Scientist: How does a nanobody grip a site that combines the backbone of a strand edge, nonpolar side chains and an acidic helix? The target is the CRISPR-associated endonuclease Cas2 from Micromonosporaceae.

The target sequence is: MQPSWWTVTFDLPDDRDRRQLTTLLRRHGVRVLYSVFTIHIGDAHLDRLLAASAERFTGGGHLLALPSCPDCETAGYGVPLEVLPEQGWAGW

The starting nanobody is: QVQLQESGGGLVQAGGSLRLSCAASGRISNINRMGWYRQAPGKERELVATITSDGSTNYADSVRGRFTIARDNAKNTVYLQMNSLNPEDTAVYYCNANDLDRRIYWLGVYWGQGTQVTVSS

This is the structural model for those sequences.
Amino acid sequence: MQPSWWTVTFDLPDDRDRRQLTTLLRRHGVRVLYSVFTIHIGDAHLDRLLAASAERFTGGGHLLALPSCPDCETAGYGVPLEVLPEQGWAGW
Amino acid sequence: QVQLQESGGGLVQAGGSLRLSCAASGRISNINRMGWYRQAPGKERELVATITSDGSTNYADSVRGRFTIARDNAKNTVYLQMNSLNPEDTAVYYCNANDLDRRIYWLGVYWGQGTQVTVSS
């Protein structure tokens, strides 16, 4: 499988769930906002990651994964929590 | 969002049987896994049984052979048949479902409000 970049965000009401999901997602990429990750993963691994993520939702919640454009610039206000060395960054 | 509604709980004597139902409603994409969990007073919530959309099941050791999980995919409903009940089965039983929309990789994990099961000695 050829890995690609994904933007993953989640909305979990339980603090312990958020910490445990953060630990899992950091194995595959970087945390750009408190609940937003950029991860590098193949499609088959993404399916397994989604199944593993669901096990951390002991208080329920939602997760969205969107494919990232590898040639696009990312823009934001401020400095992300963790720096992405392979993406363009335009902030103000 | 998806709402889960449990039913079928109640008071039953030891050795008796109950059947729980849980229906999912709302904006459902594809519920690929449903299950039952339980929580006794002062204890953490524990898994009872799960079933995938393809019919694969998993049971906690404490209920294997006594409880049977089944689902009706067309109605997005899961059932738990509980036989040979004992007082240790007394708990609030919660329905759980995972809804996955693979077009946009939207994952939701939902819980019901729970139904009380009380097994008298």
């Amino acid at each position: 499988m050829q890995p690609s970049w994904w933007t993953v965000t989640f909305d979990l009401p339980d603090d312990r769930d958020r910490r445990q999901l953060t630990t899992l997602l950091r194995r595959h990429g970087v945390r750009v906002l408190y609940s937003v990750f950029t991860i590098h993963i193949g499609d088959a691994h993404l399916d397994r990651l989604l199944a593993a993520s669901a096990e951390r939702f002991t208080g329920g919640g939602h997760l969205l994964a969107l494919p990232s454009c590898p040639d696009c610039e990312t823009a934001g206000y401020g400095v992300p929590l963790e720096v992405l060395p392979e993406q363009g960054w335009a902030g103000w | 969002q998806v709402q889960l509604q449990e039913s079928g709980g109640g008071l039953v004597q030891a050795g008796g049987s109950l059947r729980l139902s849980c229906a999912a409603s709302g904006r459902i994409s594809n519920i690929n896994r449903m299950g039952w969990y339980r929580q006794a007073p002062g204890k953490e919530r524990e898994l009872v049984a799960t079933i995938t959309s393809d019919g694969s099941t998993n049971y906690a050791d404490s209920v294997r052979g006594r409880f049977t999980i089944a689902r009706d995919n067309a109605k997005n409903t899961v059932y738990l048949q509980m036989n040979s009940l004992n007082p240790e089965d007394t708990a609030v039983y919660y329905c759980n479902a995972n809804d996955l929309d693979r077009r946009i990789y939207w994952l939701g994990v939902y819980w019901g409000q729970g139904t009380q099961v009380t097994v008298s000695s």

Colleague: Every structure and binding outcome here is computed, and none is measured. Numbering runs sequentially along each chain, without an antibody scheme. In the starting model, the nanobody's CDR3 loop lies along the target strand, with Y105, L107 and V109 making backbone hydrogen bonds to target A65, L63 and G61, respectively. This design is our first reference. Each mutant is built from the current reference and compared with it.

Scientist: What does L100→G/I104→S do in CDR3?

Colleague: Predicted affinity falls. L100 originally grazes target L50, while I104 brushes target L64, A65 and L66. The mutant has no reliably modelled position on the target, so its contacts are unknown. Such light contacts hardly explain the loss, though smaller side chains might loosen the loop.

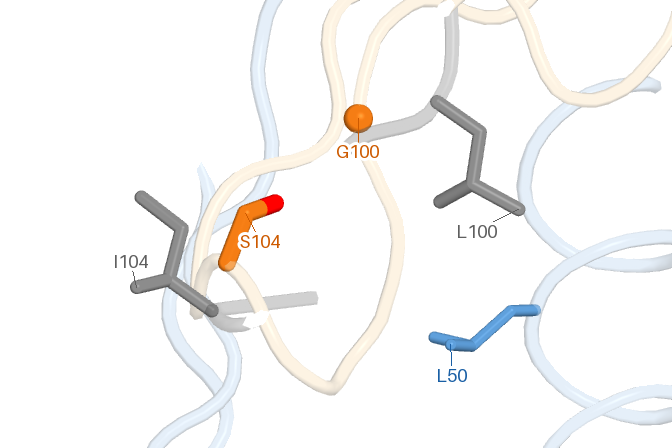
L100→G/I104→S near target L50, with old side chains gray, new ones orange and target residues blue. Here and below, any dashes link polar atoms that lie close in one sampled model; the text follows the consensus of the predictions, so the two can differ.

Scientist: And R33→K/V109→A/Y110→I, spanning CDR1 and CDR3?

Colleague: That is expected to be a much weaker binder. In the reference, R33 forms a salt bridge with target E55, V109 rests against target A54 and F57, and Y110 both touches and hydrogen-bonds to target H62. The new arrangement is uncertain. Lost packing is plausible, but no single mutation can take the blame.

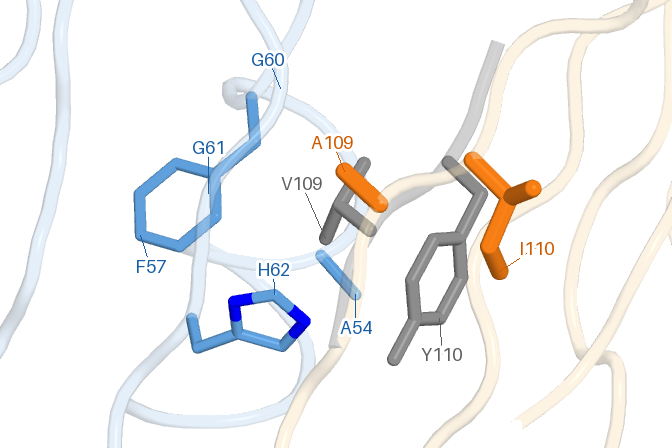
V109→A/Y110→I beside target A54, F57 and H62.

Scientist: What about L107→E alone?

Colleague: Predicted affinity is far lower. The leucine sits against L50 and A54 on the target helix. No dependable complex emerges with glutamate, probably because burying a carboxylate there strips away its water without supplying a compensating charge.

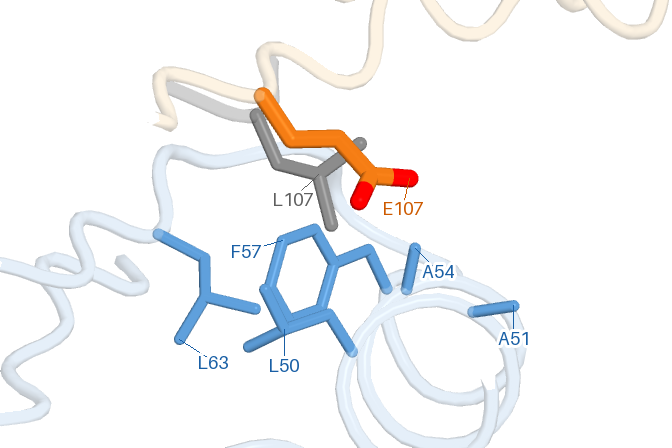
L107→E among target L50, A54, F57 and L63.

Scientist: How does V109→Y fare, further along the loop?

Colleague: Predicted affinity falls sharply. Valine fits against target A54 and F57 while its backbone pairs with target G61. The mutant cannot be placed with confidence, but I infer that a long phenolic side chain is difficult to fit while keeping that pairing.

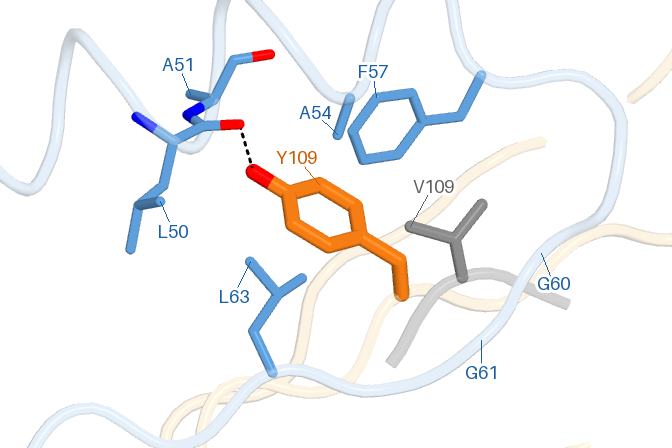
V109→Y near target A54, F57, G60 and G61.

Scientist: What happens with Y105→F/L107→H?

Colleague: A much weaker binder is expected. Y105 lies against target W6, L46, L50 and A65, and L107 covers the neighbouring helix surface. Phenylalanine removes a hydroxyl, while histidine brings a polar ring to a nonpolar patch. The latter could echo the glutamate result, but the mutant's contacts are unresolved and either mutation may contribute.

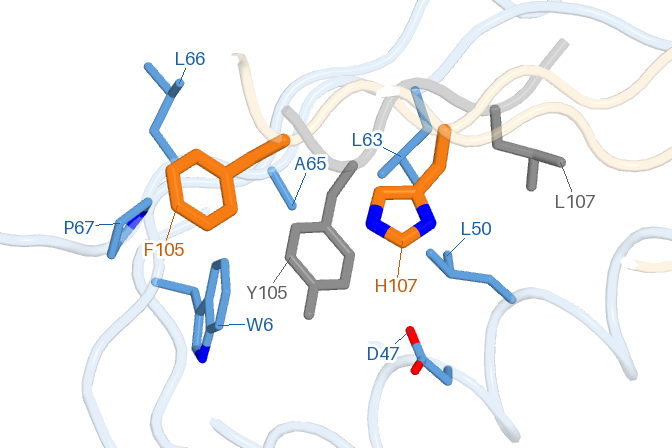
Y105→F/L107→H with target W6, L50, L63 and A65.

Scientist: And W106→G, between those positions?

Colleague: Its predicted affinity is much lower. Neighbouring side chains in a strand point opposite ways, and this tryptophan covers a different surface, target H62 and L64. Glycine yields no convincing complex. It removes the ring and frees the backbone, either of which could undermine the pairing.

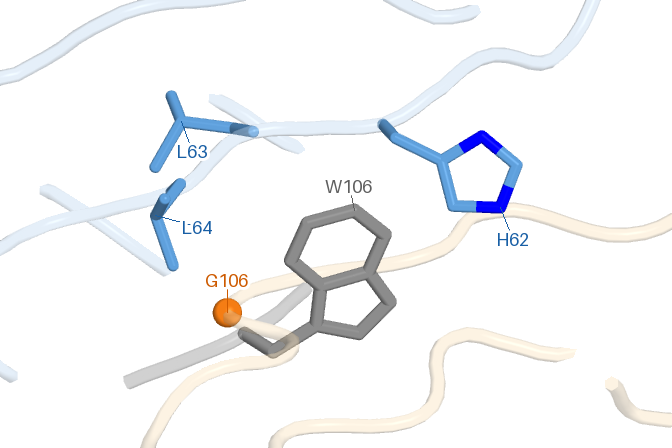
W106→G opposite target H62, L63 and L64.

Scientist: Where does I104→L/Y105→T/Y110→W land?

Colleague: Far lower in predicted affinity, so the starting design remains the reference. Leucine reshapes a marginal contact, threonine may not reach the patch around target W6 that Y105 covers, and tryptophan replaces the tyrosine that hydrogen-bonds to target H62. Their effects cannot be separated, and the new geometry is unreliable.

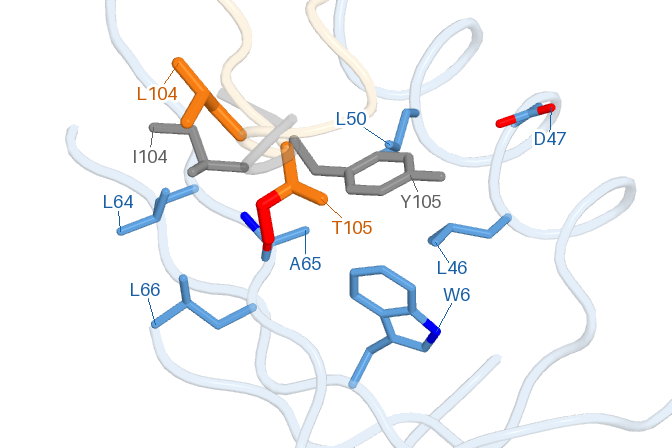
I104→L/Y105→T near target W6, L46, L50 and A65.

Scientist: What follows from R102→A/Y105→H/Y110→F?

Colleague: Predicted affinity falls steeply. Alanine cannot keep the salt bridge from R102 to target D47, histidine offers less nonpolar surface to target W6 and L50, and phenylalanine lacks the hydroxyl of Y110 near target H62. These are possible costs only, since the mutant finds no clear placement.

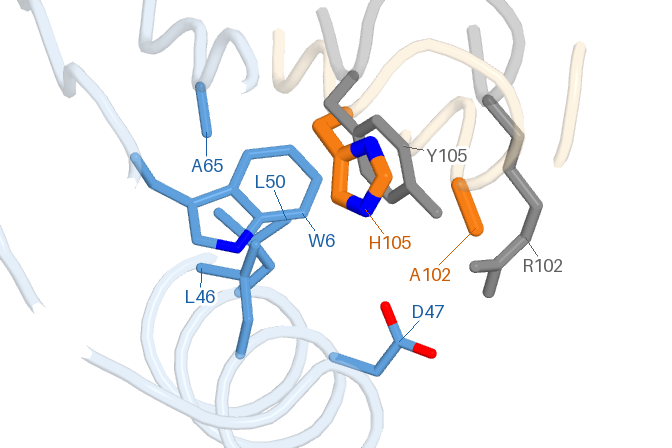
R102→A/Y105→H beside target W6, D47 and L50.

Scientist: How about N32→I/Y105→K/W106→Y?

Colleague: Predicted affinity is far higher, and this becomes the reference. K105 keeps the tyrosine's contacts with target W6, L46, L50 and A65, including the backbone bond, and adds salt bridges to target D43 and D47. Lysine seems suited because its hydrocarbon stem can cover the nonpolar patch while its charged tip reaches the acids. Y106 still covers target H62 and L64 and now hydrogen-bonds to H62. In CDR1, I32 meets target A54, whereas asparagine has no lasting contact.

Elsewhere, R33 trades its salt bridge for packing against target E55 and hydrogen bonds to the backbone of E55 and F57. Binder V109 leaves target A54, and Y110 loses its bond to target H62. The gain belongs to the mutations jointly.

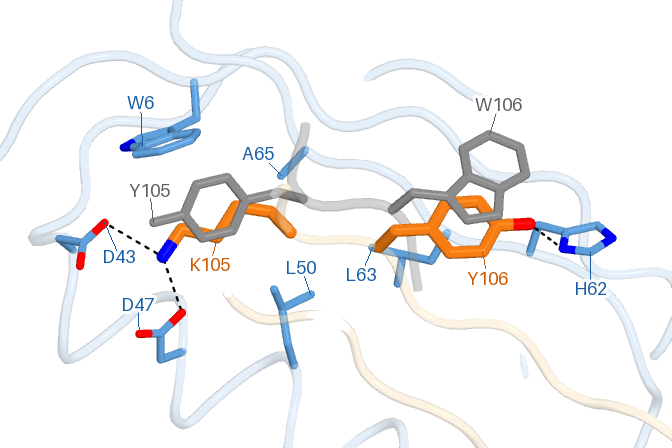
Y105→K/W106→Y with target W6, D43, D47 and H62.

Scientist: On that background, what does L107→N do?

Colleague: It is expected to make a far weaker binder. The reference leucine now nestles against target S53, A54 and F57, whereas asparagine gives no trustworthy arrangement. Asparagine is neutral and of broadly similar size, which suggests that polarity is costly here even without a charge.

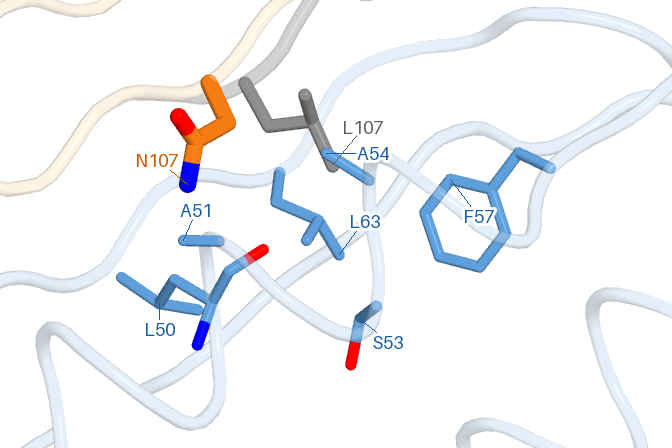
L107→N near target S53, A54 and F57.

Scientist: And R102→V/Y106→R/L107→V?

Colleague: Predicted affinity is about the same, and the reference stays. V102 touches target D47, as the reference arginine does, now without a salt bridge. R106 keeps target L64 but loses H62, to which binder Y110 regains a hydrogen bond. V107 holds the backbone pairing and contacts target L50, A54 and L63. In this combination, a smaller nonpolar residue appears adequate at 107.

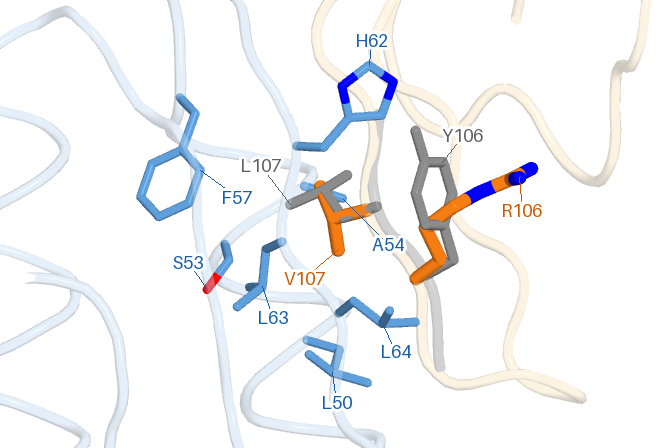
Y106→R/L107→V alongside target L50, A54, H62 and L64.

Scientist: What comes of I32→L/R33→K/Y110→F?

Colleague: Lower predicted affinity. Binder residue 32 shifts from target A54 to A51. K33 retains its contacts with target E55 but lacks the arginine's hydrogen bond to the backbone of target F57, while F110 still leans on target H62. The CDR1 changes might explain the decline, though none of the mutations is isolated here.

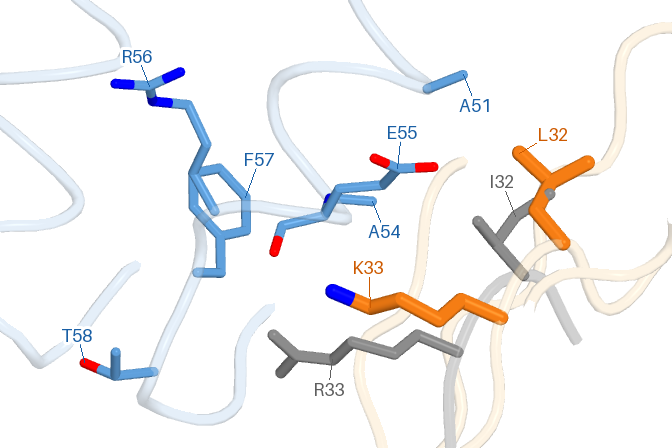
I32→L/R33→K beside target A51, A54, E55 and F57.

Scientist: How does I32→L/L107→F/V109→I compare?

Colleague: Predicted affinity holds roughly level, so it is not carried forward. F107 keeps the leucine's packing partners and extends to target L50 and L63. I109, like valine, lies against target F57, T58 and G60. L32 again moves to target A51, and R33 loses its packing against target E55. Gains and losses may cancel, or each may simply matter little.

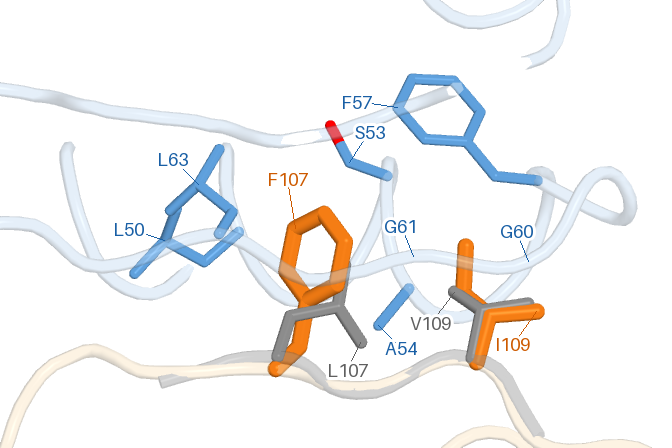
L107→F/V109→I among target L50, A54, F57 and L63.

Scientist: What about R102→Y by itself?

Colleague: Predicted affinity rises, and Y102 joins the reference. Both the old and new side chains rest against target D47, so the contacts do not explain the gain. Perhaps a rigid ring covers that part of the helix while giving up less freedom than a flexible arginine.

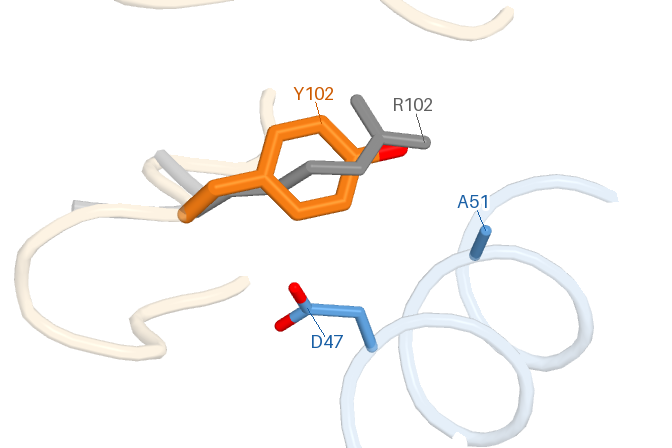
R102→Y next to target D47 and A51.

Scientist: Back in CDR1, what does R33→Y do?

Colleague: This mutant is expected to be a much weaker binder. Tyrosine still touches target E55, but the arginine's hydrogen bonds to the backbone of target E55 and F57 disappear. Carbonyls exposed at the end of a helix suit a flexible, positively charged donor, which a stiff, neutral ring probably cannot imitate.

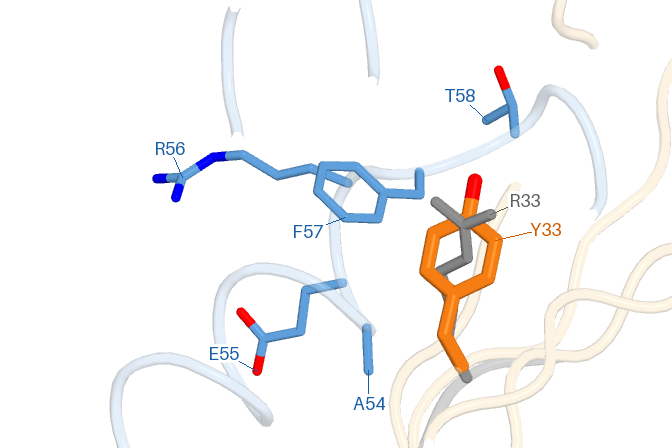
R33→Y near target A54, E55 and F57.

Scientist: And R33→K alone?

Colleague: Predicted affinity is essentially unchanged, and arginine stays. Lysine preserves the packing and the hydrogen bonds to the backbone of target E55 and F57, although binder V109 and W111 no longer pack against target T58. That supports the value of a long, positive donor. It also suggests that lysine need not be what hurts the earlier combinations, though their backgrounds differ.

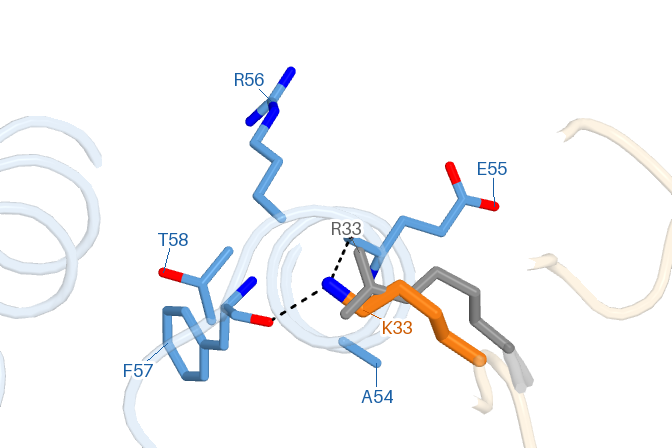
R33→K with target E55, F57 and T58.

Scientist: What is the result of N98→G/V109→I in CDR3?

Colleague: A stronger binder is expected, and both mutations enter the reference. N98 contacts target A54 and hydrogen-bonds to the backbone of A54 and F57, whereas glycine only skims A54. I109 keeps the valine's contacts. Around them, R33 gains a hydrogen bond to the backbone of target A54, N96 gains one to that of target T58, and T52 in CDR2 meets target E55, while L107 loses target F57. Removing the asparagine may let its neighbours settle against the helix end, but the isoleucine may contribute too.

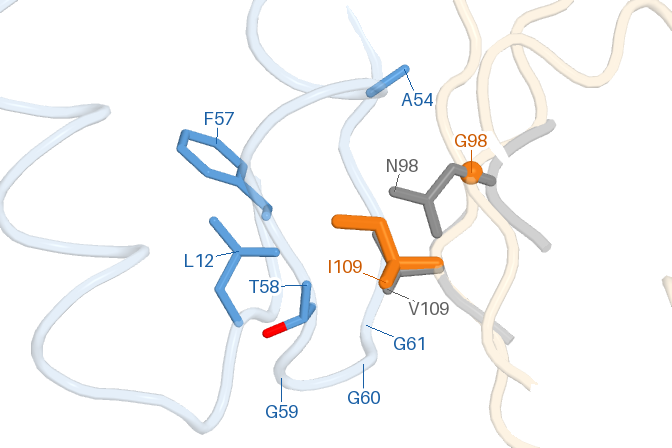
N98→G/V109→I near target A54, F57, T58 and G60.

Scientist: What does N96→E/L107→K/I109→E give?

Colleague: A large fall in predicted affinity, leaving the reference in place. Beforehand, N96 bonds to the backbone of target T58, L107 contacts target S53, A54 and L63, and I109 lies against target F57, T58 and G60. No reliable complex is predicted afterwards. Burying charges is a likely cost, and a glutamate side chain ordinarily cannot donate a hydrogen bond as asparagine can.

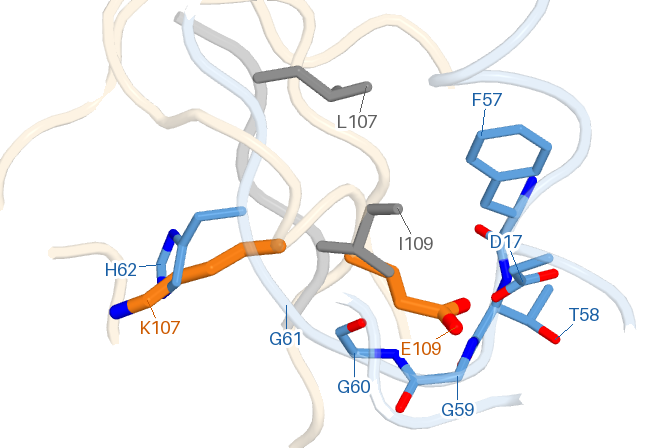
L107→K/I109→E laid onto the reference's pose, near target F57, T58, G60 and H62.

Scientist: Which design is best overall?

Colleague: The one carrying N32→I/N98→G/R102→Y/Y105→K/W106→Y/V109→I. Its predicted affinity is far higher than the starting nanobody's, and its interface is modelled with confidence.

Its sequence is: QVQLQESGGGLVQAGGSLRLSCAASGRISNIIRMGWYRQAPGKERELVATITSDGSTNYADSVRGRFTIARDNAKNTVYLQMNSLNPEDTAVYYCNAGDLDYRIKYLGIYWGQGTQVTVSS

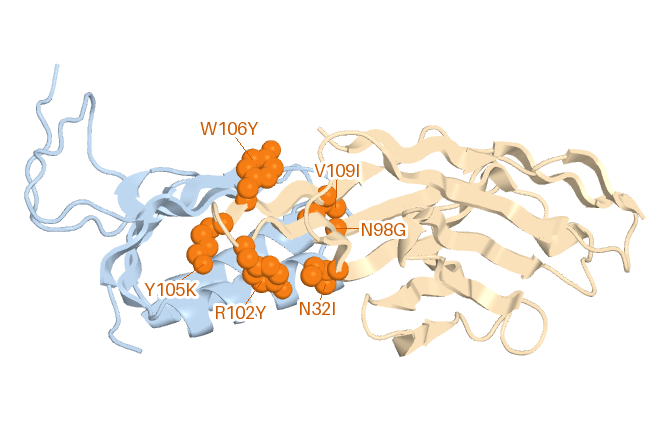
The final complex, with the target pale blue, the binder pale orange and side chains that differ from the start as orange spheres.

Scientist: So what does this target want from a binder?

Colleague: The predictions favor a CDR3 whose backbone pairs with target A65, L63 and G61 through binder positions 105, 107 and 109. At 105, the best design has lysine, spanning a nonpolar patch and the target acids D43 and D47. Position 107 favors a hydrophobic residue, with leucine retained and valine or phenylalanine tolerated in combinations. Position 109 suits valine or isoleucine. At 106, a substantial side chain such as tyrosine covers target H62 and L64.

Around that core, the predictions favor tyrosine over arginine at binder position 102, and arginine or lysine at 33 to bond to the target's helix end. Binder I32 and G98 belong to favorable combinations, without separate evidence for either. The predictions argue against polar or charged residues at 107, glycine at 106, and tyrosine at either 109 or 33.